# Fitting a minibinder to a Com family regulator

A tryptophan in a loop near the end of the chain is the landmark of this site. The target is a Com family DNA-binding transcriptional regulator from unclassified Solirubrobacterales, and its partner is an 88-residue minibinder. All structures and binding outcomes here come from prediction, not measurement.

Target sequence: MTQRTMRRIREGEVPPDGGTAIQEDPGRPVFRGNGPNDYVCVECGNLLAAAMPAEYMNRKVRVRCGRCKTINVAVEEPGVDYAKAWRRKPVS

Starting binder: PSVEEIVDIYAEEYLRFVERQLREKGTIDINEAAKVIESIAVKVYRLVGGNLDLSEDIMYETAVKASKINPNAWMPRVSVGEVIKKNQ

Modelled complex:
Amino acid sequence: MTQRTMRRIREGEVPPDGGTAIQEDPGRPVFRGNGPNDYVCVECGNLLAAAMPAEYMNRKVRVRCGRCKTINVAVEEPGVDYAKAWRRKPVS
Amino acid sequence: PSVEEIVDIYAEEYLRFVERQLREKGTIDINEAAKVIESIAVKVYRLVGGNLDLSEDIMYETAVKASKINPNAWMPRVSVGEVIKKNQ
Repeated sequence: MTQRTMRRIREGEVPPDGGTAIQEDPGRPVFRGNGPNDYVCVECGNLLAAAMPAEYMNRKVRVRCGRCKTINVAVEEPGVDYAKAWRRKPVS
Repeated sequence: PSVEEIVDIYAEEYLRFVERQLREKGTIDINEAAKVIESIAVKVYRLVGGNLDLSEDIMYETAVKASKINPNAWMPRVSVGEVIKKNQ
């Protein structure tokens, strides 16, 4: 199991509508898989997504930590083929 | 059924899955979520008479609607064409 620290959302960075997951229980990750990576909050180290395959944690995945409320963004790893997260349609 | 009705039905189905996962397990099992999404893709494809482009549009709208109602209802993106090959 490899621990990955997420990054803090940047000022002015607009999250996708409906795309920021919220950790309601700080004692439980929002997502759980059967992959090699645990994703932790950049501010406090709390576990946000457990045992994830790297390809599910692209840079559009955002999680608000249930402990410290920091909005975390996944950091993409080199060489991983990411599936795109579902997107809101562009404004037209 | 209309596109809007199909989107409503399957957004609700996915939301029920997400809510059950959170209620019963406190976390969303991403492998189970992927299986649910693939099942929905097959059903949508059949409902629209095998129209792949419309199926992709409906899957996108379903994901958007579900995530607006519950922000934790993240959906893995799936190619409807690849799902159909695998399931038929």

Each candidate modifies the running best, initially the starting binder. Substitutions are always in the binder, and target residues are labelled as such.

## Helix 3 and the following loop

Problem. A candidate changes Y to D at position 60 in helix 3, plus P to Q at position 71 and P to W at position 76 in the following loop. Y60 rests against target W86 and R87, P71 grazes the loop around target I22, and P76 meets target Y56. What happens to affinity?

Solution. Predicted affinity rises, and this becomes the running best. D60 and neighbouring binder E56 form salt bridges with target R87. Q71 meets target I22, and W76 spans target M52, Y56 and W86. Pairing acids with the arginine plausibly helps, though no substitution is isolated.

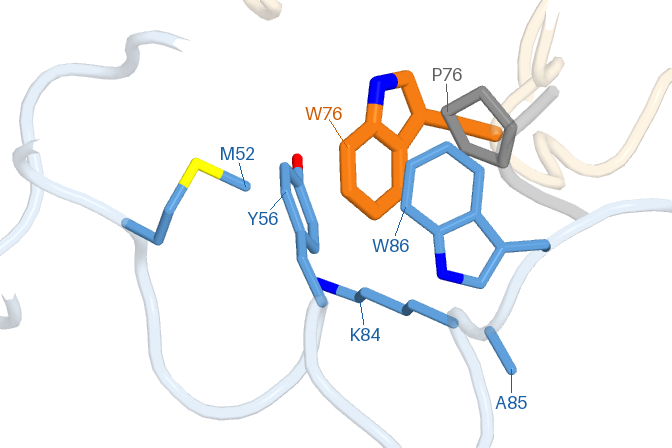
P to W at position 76, old side chain gray and new orange, with target M52, Y56 and W86 in blue. These views use one predicted model apiece and draw its polar contacts as dashes; a bond that most other predictions lack is treated as absent in the text.

## The start of helix 2 and its flanking contacts

Problem. Take I to Q at position 28, N to F at position 31 and E to Q at position 56. I28, just before helix 2, touches target F31; N31 hydrogen-bonds to target N34; E56 pairs with target R87. Is this candidate worse at binding than the running best?

Solution. Yes, it is predicted to be far worse. Q28 keeps its contacts, but the binder shifts, its F31 lies against target N34 and P53, and Q56 disengages. Lost polar pairings, including binder D60 with target R87, may explain the drop.

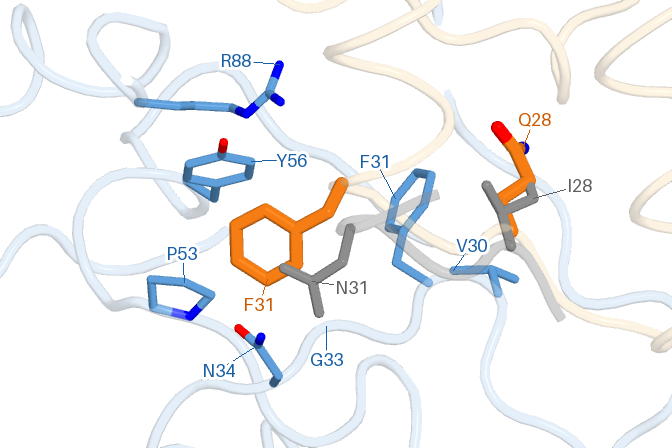
I to Q at position 28 and N to F at position 31, with target V30, F31, N34 and P53.

Problem. Consider K to Y at position 25, I to H at position 30 and E to Q at position 56. K25 in helix 1 makes a backbone hydrogen bond to target R28, I30 nestles against target M52, P53 and Y56, and E56 pairs with target R87. Does the binder become less sticky?

Solution. Yes, much less in the prediction. No reliable bound arrangement emerges, so new contacts cannot be read. A polar ring may suit the hydrophobic surroundings of position 30 poorly.

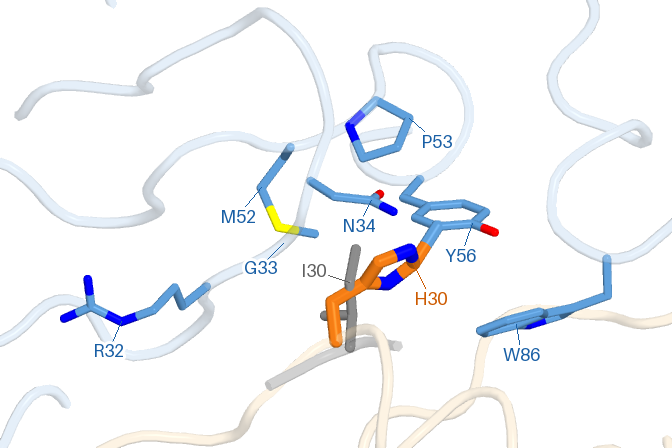
I to H at position 30, with target M52, P53 and Y56.

Problem. Try I to V at position 30, N to H at position 72 and W to P at position 74. I30 covers target M52, P53 and Y56; N72 bonds to target I22's backbone; loop residue W74 touches target F31, V61 and W86. Does this reduce affinity?

Solution. Yes, computed affinity falls sharply. H72 adds a hydrogen bond to target E24, but V30 misses target P53 and P74 retains only target F31. Reduced hydrophobic coverage probably outweighs the new bond.

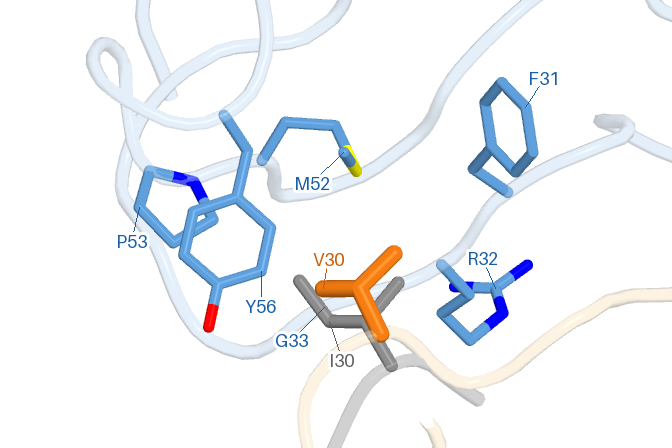
I to V at position 30, with target F31, M52, P53 and Y56.

Problem. A candidate carries N to E at position 31, W to E at position 74 and W to F at position 76. N31 bonds to target N34, while both tryptophans touch target W86 and nearby hydrophobic residues. What happens to binding?

Solution. Binding is expected to deteriorate greatly. E31 keeps the hydrogen bond, E74 makes only glancing contact, and F76 loses target M52. A carboxylate is likely a poor replacement for a ring lying against nonpolar side chains.

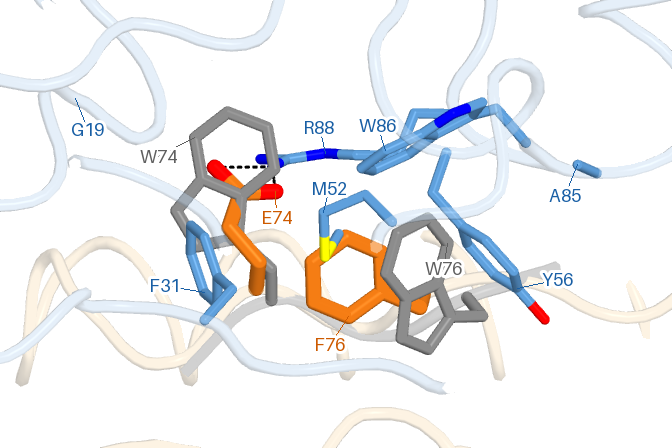
W to E at position 74 and W to F at position 76, with target F31, Y56 and W86.

Problem. Change T to R at position 27, D to A at position 29 and V to M at position 64. Loop residue T27 hydrogen-bonds to the backbone of target P29 and V30, D29 grazes target R32, and V64 in helix 3 touches target K89. Does binding survive intact?

Solution. No, modelled binding weakens severely. R27 leans on target V30 without those bonds, A29 remains peripheral, and M64 has no lasting contact. Threonine's short reach and hydroxyl may be what this backbone needs.

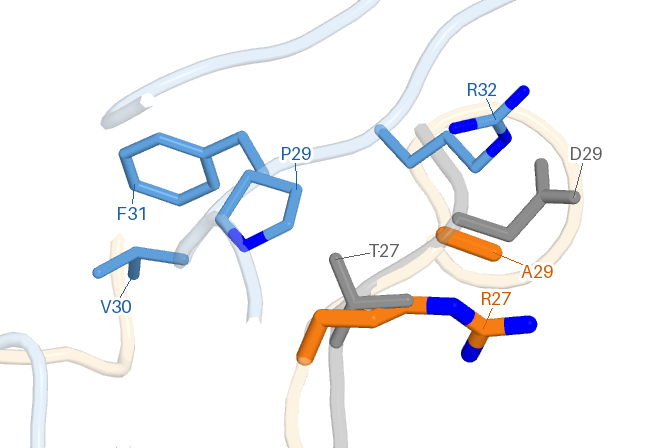
T to R at position 27 and D to A at position 29, with target P29, V30 and R32.

Problem. Take I to W at position 30, Q to W at position 71 and V to R at position 78. I30 sits against target M52, P53 and Y56, Q71 touches target I22, and V78 makes a backbone hydrogen bond to target R87. What happens to affinity?

Solution. Predicted affinity falls steeply. The binder cannot be placed with confidence, so crowding by tryptophan at position 30 is only a possible cause.

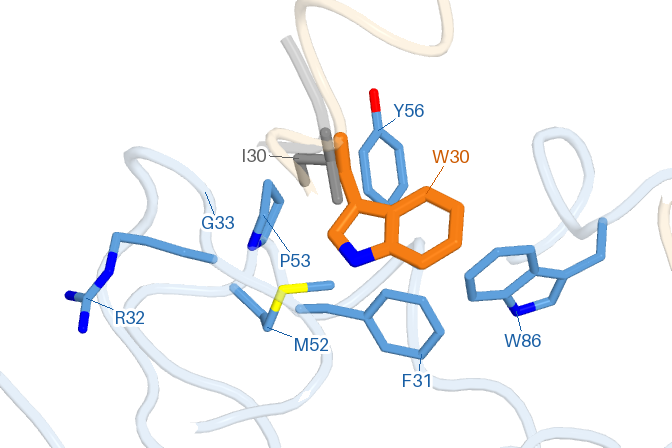
I to W at position 30, overlaid on the running best's pose, with target M52, P53 and Y56.

## The target's hydrophobic patches and basic tail

Problem. Consider A to Q at position 63, Q to I at position 71 and W to V at position 74. A63 in helix 3 touches target R87, Q71 meets target I22, and W74 spans target F31, V61 and W86. Does this bind worse than the running best?

Solution. Yes, it is predicted to be worse. The binder shifts: Q63 disengages, I71 skims target F31, and V74 meets target Y56 and W86. Both salt bridges to target R87 disappear, and a new one from binder E56 to target R88 apparently fails to compensate.

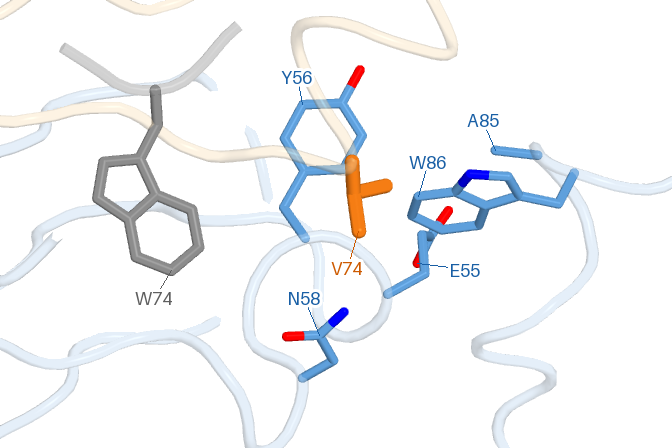
W to V at position 74, with the old binder overlaid on the new pose, beside target Y56 and W86.

Problem. Try I to F at position 30, D to G at position 60 and V to W at position 64. I30 covers the patch around target M52, D60 pairs with target R87, and V64 touches target K89. Does the binder become less sticky?

Solution. Yes, far less, as modelled. F30 keeps most contacts and W64 still meets target K89, but G60 cannot form a salt bridge. That loss, and glycine's tendency to loosen helices, could both contribute.

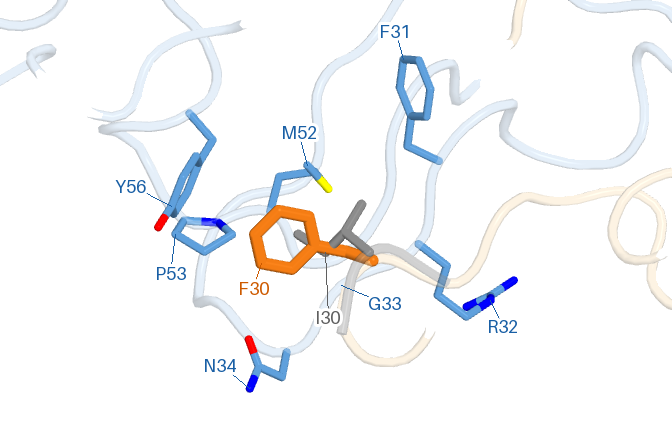
I to F at position 30, with target G33, M52, P53 and Y56.

Problem. Change T to S at position 27, V to E at position 64 and N to S at position 72. T27 bonds to target P29 and V30, V64 touches target K89, and N72 both bonds to and rests against target I22. Does this reduce affinity?

Solution. Yes, computed affinity drops. S27 bonds only to target P29, S72 keeps its bond but not its packing, and E64 finds no stable partner. The smaller serines seem to preserve only part of the fit.

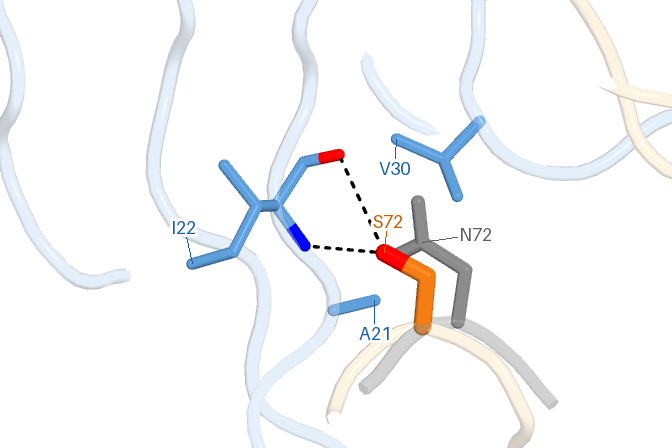
N to S at position 72, with target A21, I22 and V30.

Problem. A candidate carries I to V at position 30, N to K at position 72 and W to F at position 76. I30 and W76 share target M52 and Y56, while N72 bonds to target I22. What happens to binding?

Solution. Binding is expected to deteriorate sharply. K72 trades its bond for a salt bridge with target E24, V30 loses target P53 and Y56, and F76 loses target M52 and W86. Binder D60 also releases target R87, so one new ion pair probably cannot cover the losses.

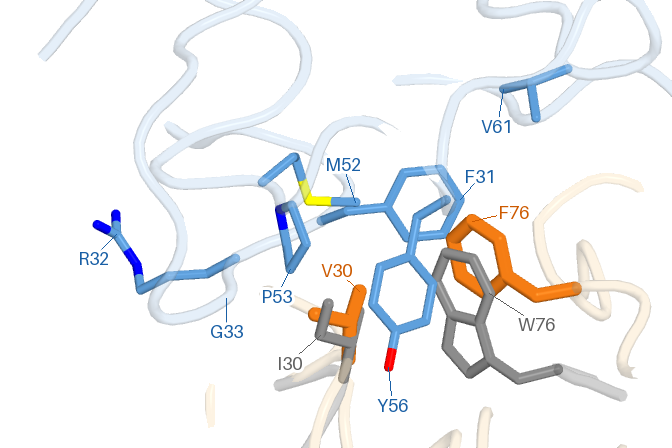
I to V at position 30 and W to F at position 76, with target F31, M52 and Y56.

Problem. Take E to K at position 61, W to S at position 74 and R to M at position 77. E61 in helix 3 pairs with target K89, W74 spans target F31, V61 and W86, and R77 bonds to target A85's backbone beside the like-charged target R87. Does binding survive intact?

Solution. No, predicted binding weakens. M77 lies against target W86 and R87, but K61 disengages and S74 scarcely reaches the target. Any relief of repulsion appears smaller than the cost in packing and charge pairing.

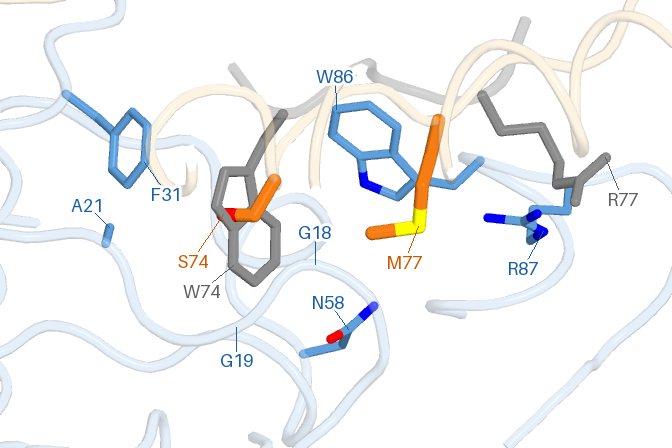
W to S at position 74 and R to M at position 77, with target F31, W86 and R87.

Problem. Consider T to L at position 27, W to E at position 74 and W to Y at position 76. T27 bonds to target P29 and V30, and the tryptophans together cover target F31, M52, Y56, V61 and W86. What happens to affinity?

Solution. Modelled affinity falls greatly. L27 packs without hydrogen bonding, E74 retains only target W86, and Y76 exchanges target M52 for target F31. Binder D60 loses its salt bridge too, suggesting damage at several places.

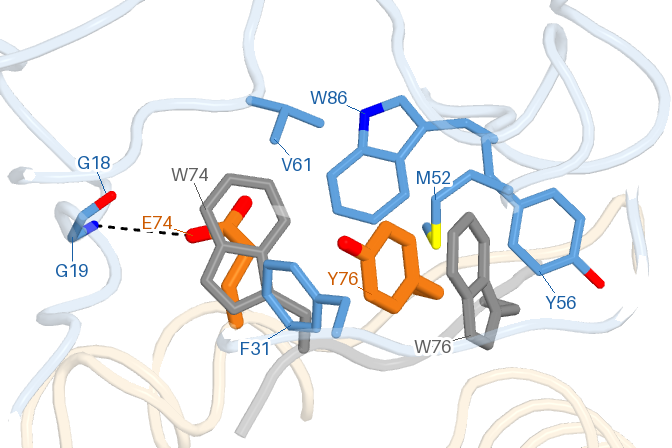
W to E at position 74 and W to Y at position 76, with target F31, Y56 and W86.

Problem. Try N to T at position 31, W to F at position 74 and W to I at position 76. N31 bonds to target N34, and both tryptophans contact target W86. Is this worse at binding than the running best?

Solution. Yes, far worse by prediction. The binder shifts, T31 loses the bond, and I76 touches only target Y56. F74 keeps target F31 and V61 but misses target W86, so a smaller aromatic ring may not span this patch.

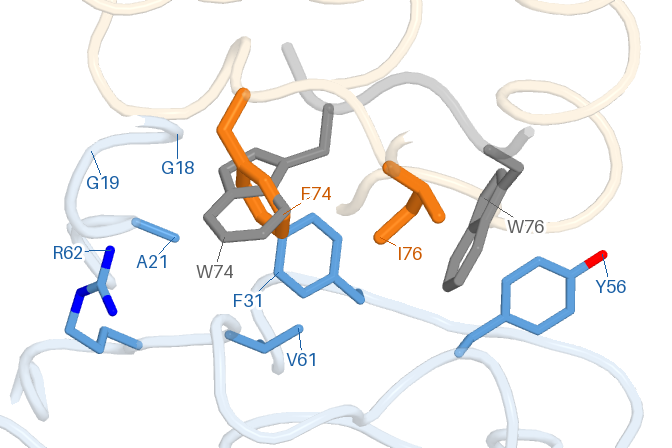
W to F at position 74 and W to I at position 76, with target F31, Y56 and V61.

Problem. Change I to Y at position 30, E to D at position 61 and W to G at position 74. I30 adjoins target M52 and Y56, E61 pairs with target K89, and W74 covers target F31, V61 and W86. Does the binder become less sticky?

Solution. Yes, it is predicted to be much less sticky, with no trustworthy placement on the target. Disturbing two hydrophobic anchors together is a plausible cause.

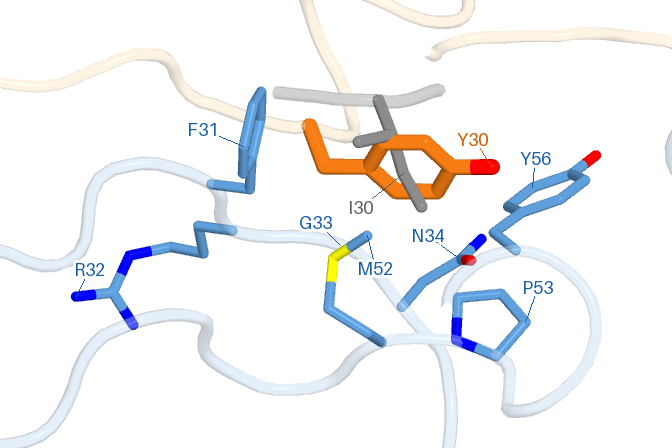
I to Y at position 30, with target M52, P53 and Y56.

Problem. A candidate carries D to Y at position 60, Q to L at position 71 and W to I at position 76. D60 pairs with target R87, Q71 touches target I22, and W76 spans target M52, Y56 and W86. Does this reduce affinity?

Solution. Yes, computed affinity drops steeply. In a shifted pose, Y60 meets target R88, L71 meets target G19 and T20, and I76 keeps only target Y56. Binder E56 also releases target R87, and losing both salt bridges likely matters.

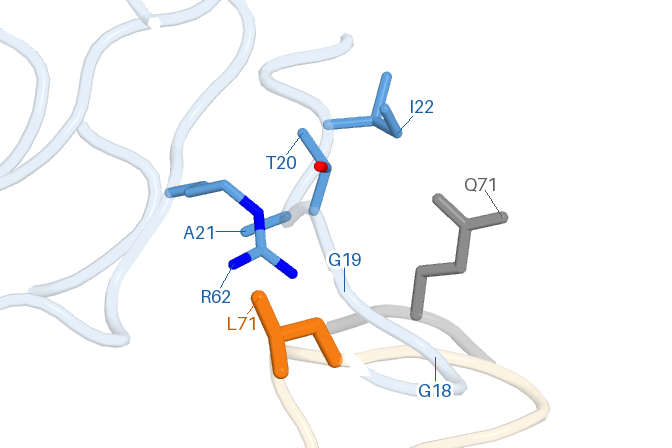
Q to L at position 71, with target G19, T20 and I22.

Problem. Take I to T at position 28, D to N at position 60 and R to L at position 77. I28 touches target F31, D60 pairs with target R87, and R77 contacts target A85 and R87. What happens to binding?

Solution. Binding is expected to deteriorate severely. T28 and L77 make backbone hydrogen bonds, but T28 leaves target F31 and N60 merely brushes target W86. Asparagine resembles aspartate without its charge, which suggests that charge matters here, although the other substitutions may contribute.

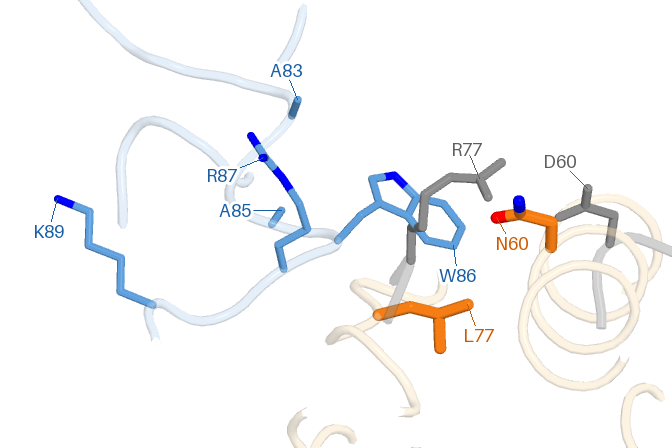
R to L at position 77 and D to N at position 60, with target A85, W86 and R87.

Problem. Consider I to V at position 37, Q to P at position 71 and W to P at position 76. I37 in helix 2 has no lasting target contact, Q71 touches target I22, and W76 spans target M52, Y56 and W86. Does binding survive intact?

Solution. Yes, and predicted binding improves, making this the running best. V37 stays off the interface, P71 only grazes it, and P76 keeps target Y56 and W86. Binder R77 gains a hydrogen bond to target W86's backbone. The contacts alone hardly explain the gain; the prolines may stiffen the loop in a useful shape.

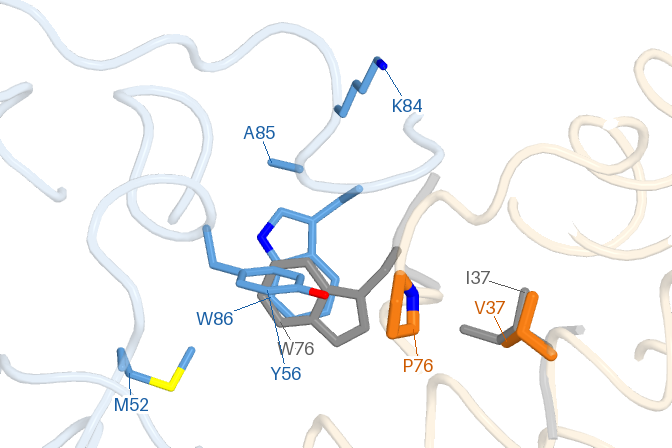
W to P at position 76 and I to V at position 37, with target M52, Y56 and W86.

## The whole interface

That candidate is the overall best: PSVEEIVDIYAEEYLRFVERQLREKGTIDINEAAKVVESIAVKVYRLVGGNLDLSEDIMDETAVKASKINPNAWMPRVSVGEVIKKNQ

Its interface is confidently modelled, and its predicted binding is far better than the starting binder's. With both prolines restored, it differs only by I to V at position 37 and Y to D at position 60. The salt bridge makes D60 the likelier contributor, but neither substitution is tested alone.

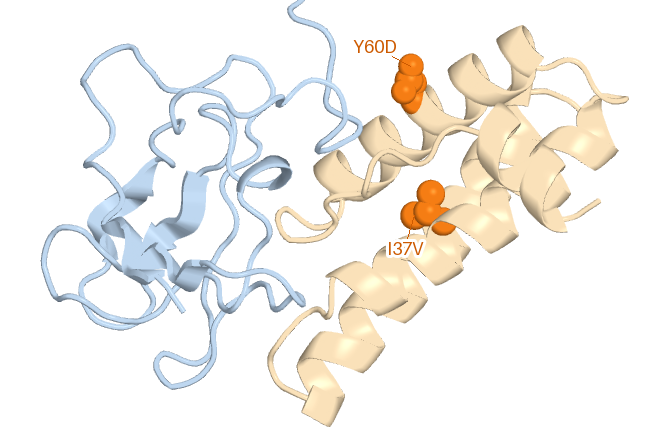
The final complex, target pale blue and binder pale orange, with side chains that differ from the start as orange spheres.

Around the start of helix 2, the predictions favor backbone pairing with target V30 and R32, supported by threonine at binder position 27, isoleucines at 28 and 30, and asparagine at 31. In helix 3, they favor acids at 56 and 60 facing target R87. In the following loop, they favor asparagine at 72 for target I22's backbone, tryptophan at 74 across target F31, V61 and W86, and a compact proline at 76 against target Y56 and W86.

Because substitutions come in groups, the cautions are inferences too. The predictions disfavor rings or a shorter side chain at 30, smaller or charged residues at 74, and removing the acids that face target R87.